Client: The target is Mini-ribonuclease 3, and the site mixes charged side chains with aromatic and aliphatic ones. How does a binder cover the greasy parts without stranding charges away from water?

The target sequence is: MDLHELDLILGGEGEVDPKEISPLGLAYIGDAVYEMFVRLTVLTDGNAPVNRLHKKAKDLVNAKAQAQMYFRIAEELTEEEASVFRRGRNAKSFTTPKNADLMDYRHATGLEALFGYLYLKGEKQRAISLFSLGMADIIKK

The starting 75-residue minibinder is: HMSREELVARIEKLFADFDEYIEKGEAPEAQDAINQIMDLAEGLKMLGDDPATKRAYKATAARIQENEAILDKLQ

Predicted complex (target, then binder):
């Protein structure tokens, strides 16, 4: 199933306006979008038993990894994209992951808000381009 | 591009700017200062794991949290 097929399902009735979604709501969707990109990366990097794929994915979706991803792509963000990221980073959460540095968690939430925003706005190629840029150093050499 | 010393100096100026904005009741400007400090703090974290850099990062992160609490009371 490709992203085009997912768009057909989501775009059936009424369009969601990303500007009306709270930063934590954007991060809620972005968590799933980012996880899908990571899982596709891990799967295509090499076949392995599912439990190893799960561990590899967790190493790339944790708060520290997401914060580092943001740093790698930060200079490529437009002003609009950077604003969305900051809204997510500044959003207050009542649940903080026990095993994550608070600053890493906040940057991860900002990154997820950005990816949720881009996905819901229909800029999936932009989201993939930013993800690929940030992943180039991890996958390489 | 920026050294640890340059990052720390810029961060200290932004904390001072934050204090001034709080005294004037300028919440959007205080928030912008915190945003810039957070970006610079990530720069510190990415410089490396040496003790001096880690100490600077941890101190900055703690002050960010304290200043955010102050800003919350203004709003």
């Amino acid at each position: 199933m490709d992203l085009h097929e997912l768009d057909l399902i989501l775009g059936g009735e009424g369009e969601v306006d990303p500007k009306e979604i709270s930063p934590l709501g954007l991060a809620y969707i972005g968590d799933a979008v980012y996880e899908m990109f990571v899982r596709l990366t891990v799967l295509t990097d090499g076949n392995a038993p599912v439990n190893r794929l799960h561990k590899k994915a967790k190493d790339l979706v944790n708060a520290k990894a997401q914060a580092q991803m943001y740093f790698r792509i930060a200079e490529e963000l437009t002003e609009e994209e950077a604003s969305v990221f900051r809204r997510g980073r500044n959003a207050k959460s009542f649940t903080t992951p026990k095993n994550a540095d608070l600053m890493d968690y906040r940057h991860a939430t900002g990154l997820e808000a950005l990816f949720g925003y881009l996905y819901l706005k229909g800029e999936k190629q932009r989201a993939i381009s930013l993800f690929s840029l940030g992943m180039a150093d991890i996958i390489k050499k | 591009h920026m050294s640890r010393e340059e990052l720390v100096a810029r961060i200290e100026k932004l904390f001072a700017d934050f204090d001034e904005y709080i005294e004037k009741g300028e919440a959007p400007e205080a928030q912008d200062a915190i945003n810039q400090i957070m970006d610079l703090a990530e720069g510190l974290k990415m410089l490396g794991d040496d003790p001096a850099t880690k100490r600077a990062y941890k101190a900055t992160a703690a002050r960010i949290q304290e200043n955010e609490a102050i800003l919350d009371k203004l709003q």

Consultant: We can follow that one mutation at a time, comparing each mutant binder with the current lead. All structures and outcomes here are predictions from a structural model, plausible but unconfirmed by measurement.

Client: What does A61L do, in the binder's third helix?

Consultant: Ala61 only grazes target Met103. The mutant ranks about level with the starting design and is not kept. Leucine does rest against Met103, but that contact apparently adds little.

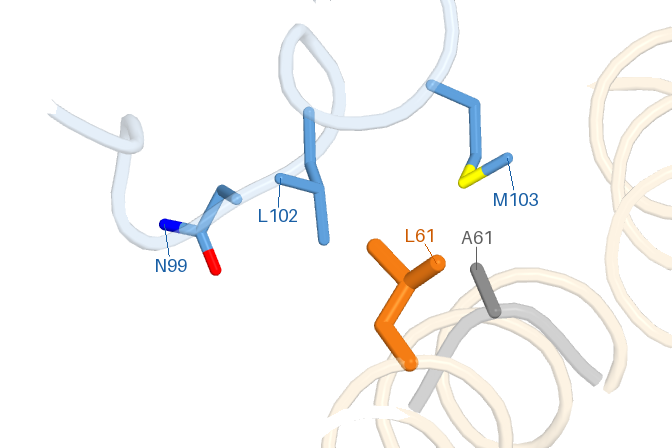
A61L near target Asn99, Leu102 and Met103, with the old side chain gray, the new one orange and target residues blue. In every panel, a dashed line is a polar contact in that particular model; the text goes by what most predictions agree on, which may be fewer bonds.

Client: And E68K, on the same helix?

Consultant: Glu68 forms a salt bridge with target Arg106. The mutant is predicted to bind more weakly. It has no reliable placement on the target, probably because an attractive pair becomes two positive charges.

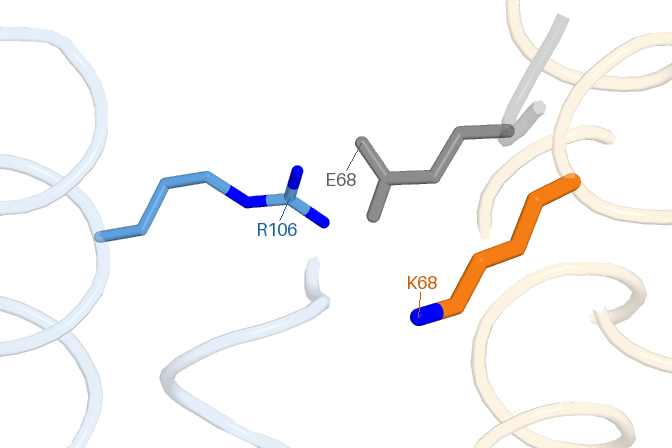
E68K beside target Arg106.

Client: What about M46I, in the second helix?

Consultant: Met46 lies against target Phe71. Predicted affinity is essentially unchanged, and methionine stays. Isoleucine makes no lasting target contact, which suggests that this touch on the ring matters little here.

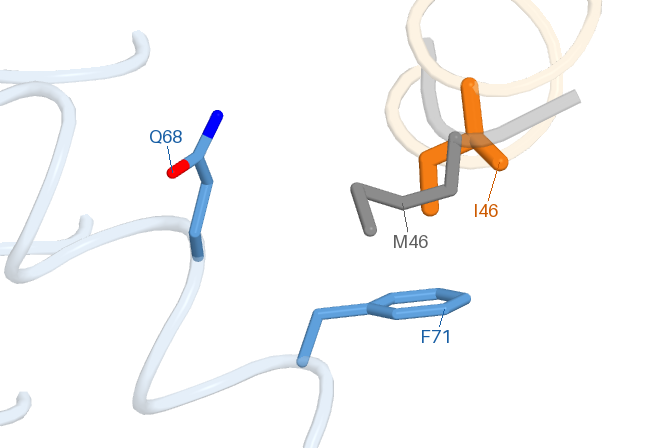
M46I with target Gln68 and Phe71.

Client: How does M38S fare?

Consultant: Met38, also in the second helix, nestles among target Arg89, Met103 and Arg106. The mutant scores below the current lead. Its position becomes uncertain; serine is probably too small and polar to cover the target's methionine and the hydrocarbon stems of the arginines.

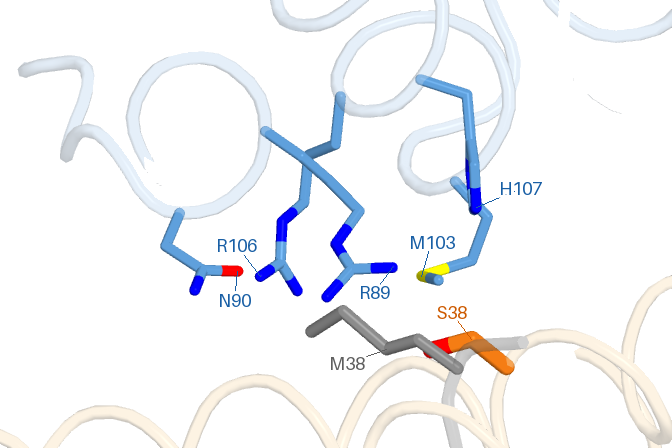
M38S among target Arg89, Asn90, Met103, Arg106 and His107.

Client: What happens with A41L, a turn along that helix?

Consultant: Ala41 has no consistent contact with the target. The mutant is predicted to bind more tightly and becomes the current lead. Leu41 reaches target Met103 and the binder shifts: its Glu42 gains a hydrogen bond to target Tyr70, while its Met38 leaves Met103. The added hydrophobic contact probably helps, though the shift may contribute too.

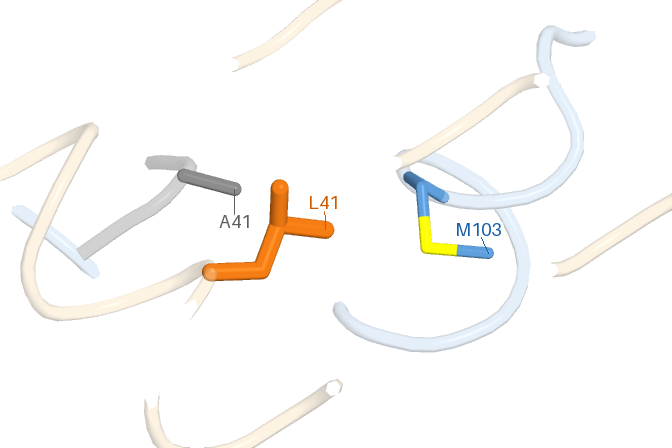
A41L next to target Met103.

Client: And Y57V, in the third helix?

Consultant: Tyr57 now just brushes target Met103 and His107. The predicted effect is strongly negative. No dependable bound arrangement emerges, and such light contacts do not explain so large a loss. The ring may support the binder's own helical packing.

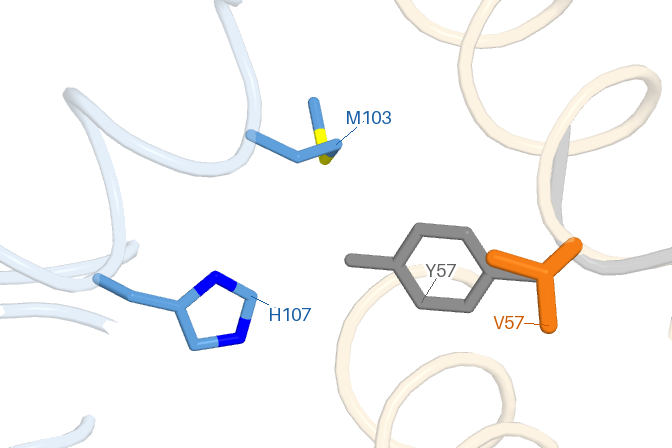
Y57V laid onto the earlier design's pose, with target Met103 and His107.

Client: What does E42K do?

Consultant: Glu42, in the second helix, lies against target Tyr70 and Phe71, hydrogen-bonds to Tyr70 and pairs with Arg89. The mutant ranks worse. It cannot be placed with confidence, plausibly because lysine brings a positive charge toward that arginine.

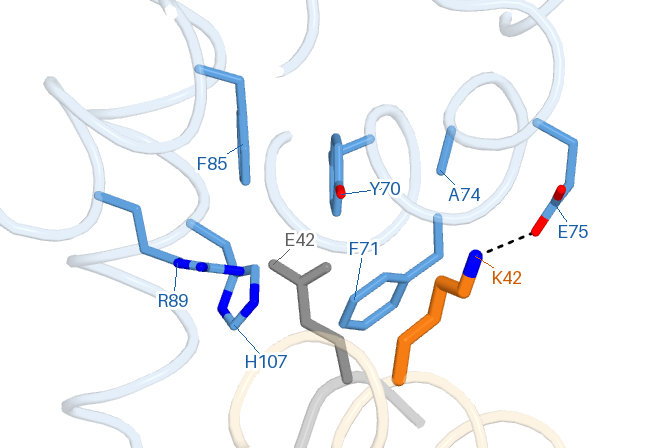
E42K amid target Tyr70, Phe71, Ala74, Glu75, Phe85, Arg89 and His107.

Client: How about D39E, on the same helix?

Consultant: Asp39 also forms a salt bridge with target Arg89. Predicted affinity is lower with glutamate. The binding geometry becomes unclear; since the charge is the same, the extra methylene may put the carboxylate in a less useful place.

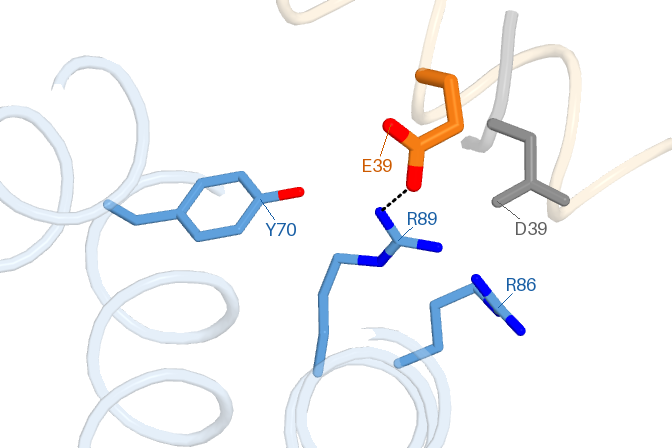
D39E with target Tyr70, Arg86 and Arg89.

Client: And the opposite exchange, E68D?

Consultant: Glu68 still pairs with target Arg106. This mutant scores below the current lead. Asp68 bridges to both Lys92 and Arg106 of the target, but the binder moves and its Glu42 loses the salt bridge to target Arg89. The shorter acid may gain its local pairing at a cost elsewhere.

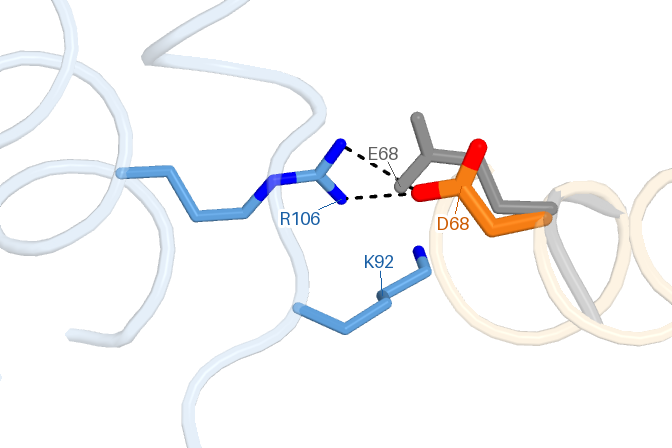
E68D with target Lys92 and Arg106, the old binder laid onto the new pose.

Client: What comes of N35I?

Consultant: Asn35, in the second helix, rests on target Asn90. The predicted effect is positive, so N35I joins A41L in the current lead. Isoleucine keeps that contact. Binder Met38 trades target Arg106 for Asn90 and Met103, and binder Glu42 gains a hydrogen bond to target His107, so the benefit may lie in how the helix settles.

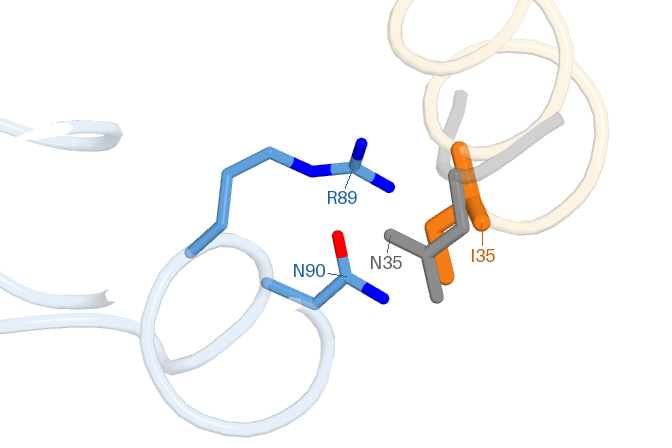
N35I beside target Arg89 and Asn90.

Client: What about E68V?

Consultant: Glu68 retains its salt bridge to target Arg106 in this lead. The mutant is predicted to bind far more weakly. Valine touches target Leu102 instead, apparently a poor substitute for the charge pair.

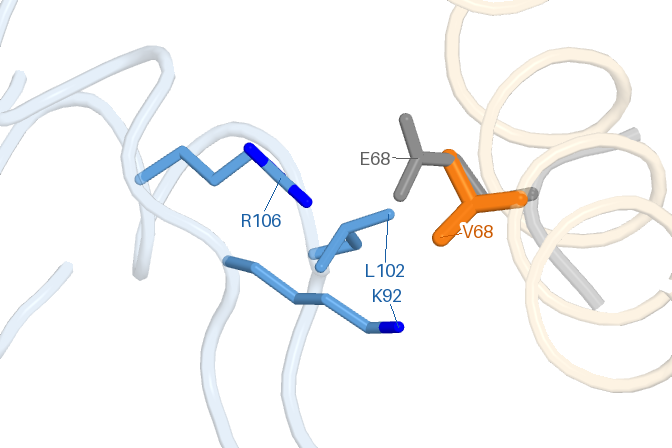
E68V with target Lys92, Leu102 and Arg106.

Client: And a larger side chain there, E68W?

Consultant: The same bridge from Glu68 to target Arg106 is at stake. The mutant ranks far worse. Tryptophan lies against the arginine, but contact without a negative charge seems insufficient.

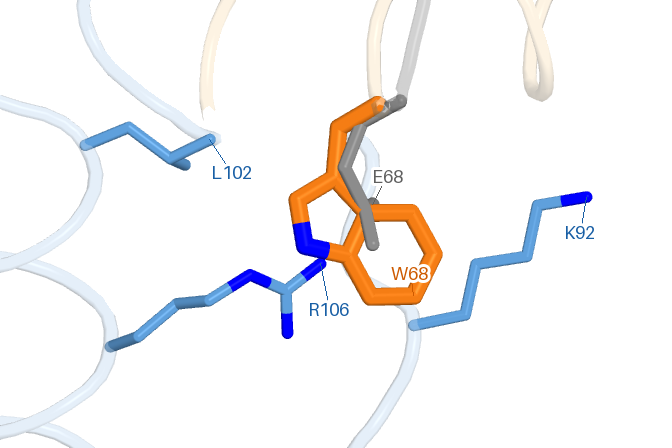
E68W with target Lys92, Leu102 and Arg106.

Client: How does E42I turn out?

Consultant: Glu42 now hydrogen-bonds to target Tyr70 and His107, contacts Phe71 and pairs with Arg89. Predicted affinity is much lower. The mutant finds no convincing placement. Isoleucine might suit aromatic neighbours, but it cannot supply those polar bonds, which likely explains the loss.

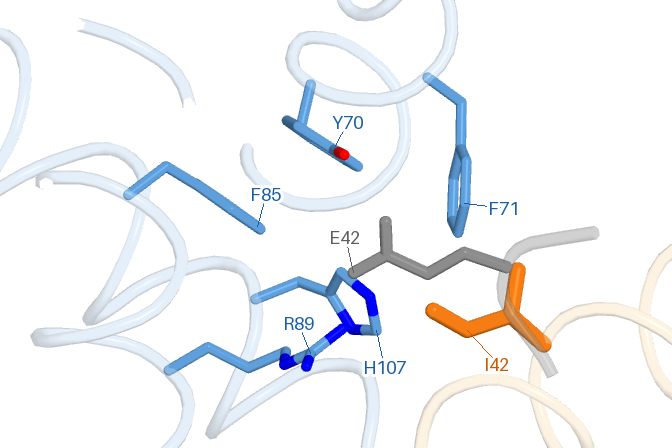
E42I among target Tyr70, Phe71, Phe85, Arg89 and His107.

Client: What does Y57A do?

Consultant: Tyr57 makes only glancing contact with target Phe71, Met103 and His107. The mutant scores far below the current lead. As with valine, its placement is unresolved, again suggesting a structural role for the large ring that target contacts do not reveal.

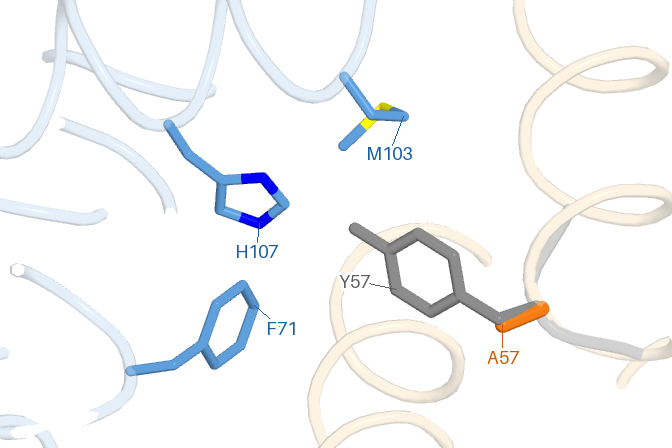
Y57A laid onto the earlier design's pose, with target Phe71, Met103 and His107.

Client: And E42D?

Consultant: Glu42 has the same target partners: Tyr70, Phe71, Arg89 and His107. Predicted affinity is higher, and E42D is carried forward. Aspartate gives up Tyr70 but keeps the Arg89 salt bridge and His107 hydrogen bond, fitting against Phe71 and His107. Binder Met38 and Met46 regain target Arg106 and Phe71, respectively, so the shorter acid may let the helix sit closer.

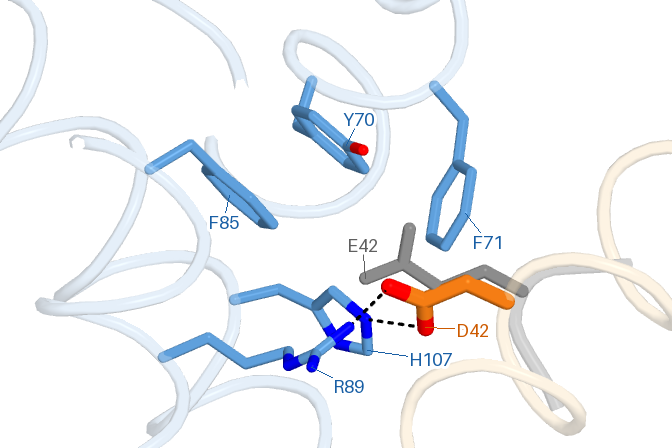
E42D among target Tyr70, Phe71, Phe85, Arg89 and His107.

Client: What about A56D, in the third helix?

Consultant: Ala56 has no stable target partner. The predicted effect is neutral, so alanine remains. Aspartate finds no partner either, presumably because it lies outside the interface.

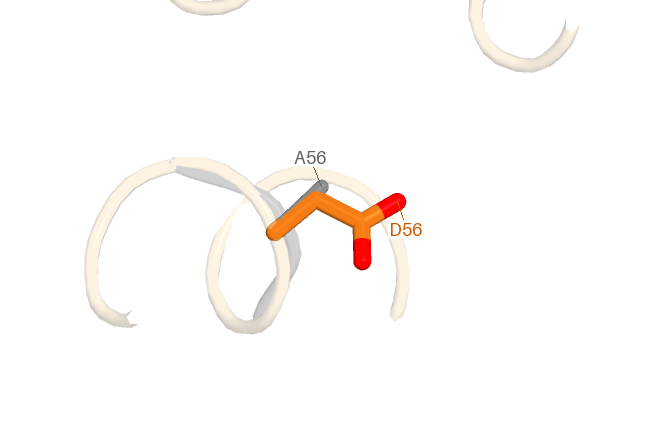
A56D, with no target residue close enough to be drawn.

Client: How does D42Q compare?

Consultant: Asp42 sits against target Phe71, hydrogen-bonds to His107 and pairs with Arg89. The mutant is predicted to bind much more weakly. Glutamine contacts and hydrogen-bonds to target Tyr70 instead. Together with the lysine and isoleucine results, this points to a need for negative charge here.

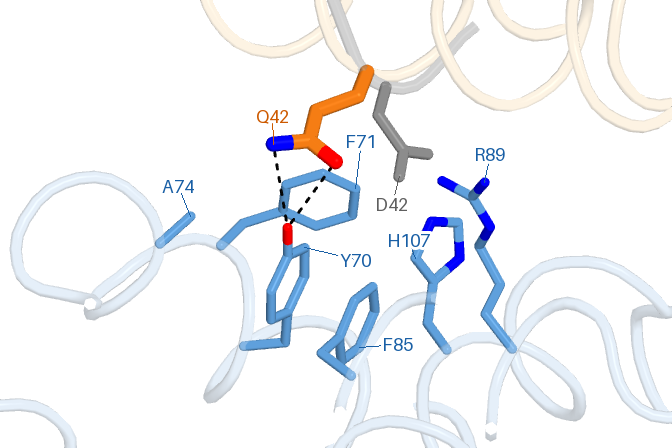
D42Q amid target Tyr70, Phe71, Ala74, Phe85, Arg89 and His107.

Client: What happens with the reversion I35N?

Consultant: Ile35 leans on target Asn90. The mutant ranks about the same, and isoleucine stays. Asparagine also touches Asn90, though binder Met38 no longer does. The earlier advantage of isoleucine may be modest, or may depend on which acid occupies binder position 42.

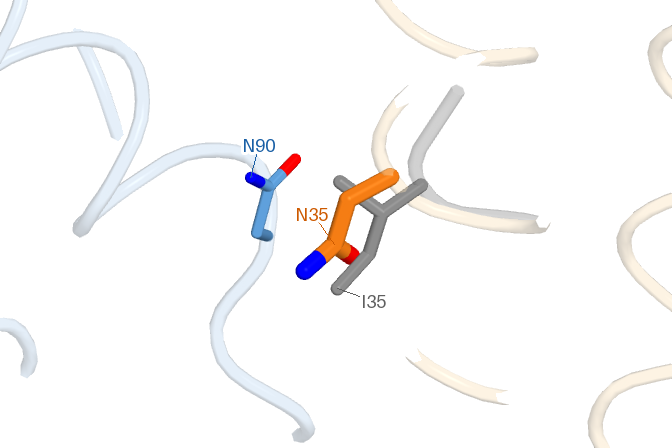
I35N next to target Asn90.

Client: And L41Y?

Consultant: Leu41 sits against target Met103. The mutant scores above the current lead and replaces it. Tyrosine keeps Met103 and also reaches target His107, probably because its broad ring can cover both.

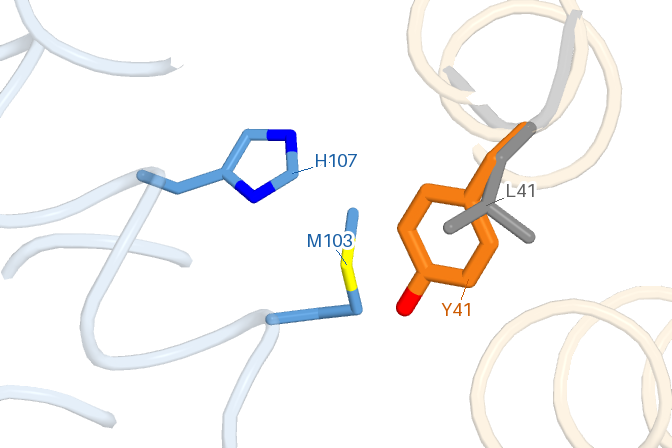
L41Y with target Met103 and His107.

Client: Which design is best overall?

Consultant: The one carrying N35I+A41Y+E42D. It ranks far better than the start, and its interface is predicted with confidence. Its sequence is: HMSREELVARIEKLFADFDEYIEKGEAPEAQDAIIQIMDLYDGLKMLGDDPATKRAYKATAARIQENEAILDKLQ

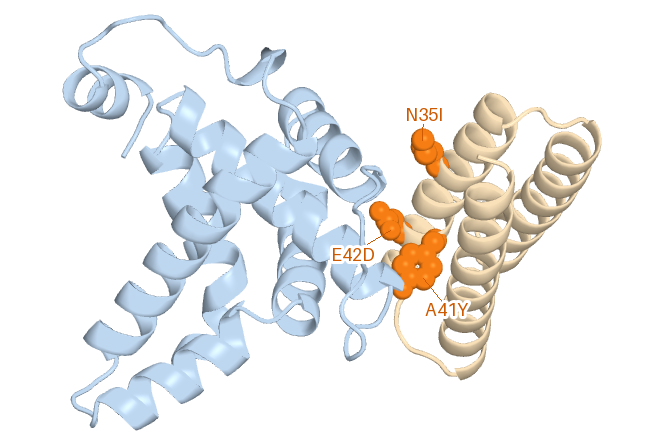
The final complex, with the target pale blue, the binder pale orange and side chains that differ from the start as orange spheres.

Client: So what does this target want from a binder?

Consultant: The predictions favor acids of the right length facing its positive charges. On the binder's second helix, Asp39 and Asp42 pair with target Arg89, and aspartate outranks glutamate at both. On the third, Glu68 pairs with target Lys92 and Arg106, and there the longer acid is preferred. Binder Asp72 also meets Lys92, though no mutant tests it.

They also favor large side chains around target Met103: binder Met38, and Tyr41, which extends to target His107. Binder Tyr57 is worth keeping despite its sparse contacts, while the case for Ile35 is less firm. The mutations at binder positions 46, 56 and 61 make little difference.

The predictions argue against removing or reversing the charge at binder positions 42 and 68, shrinking Met38 or Tyr57, and treating aspartate and glutamate as interchangeable.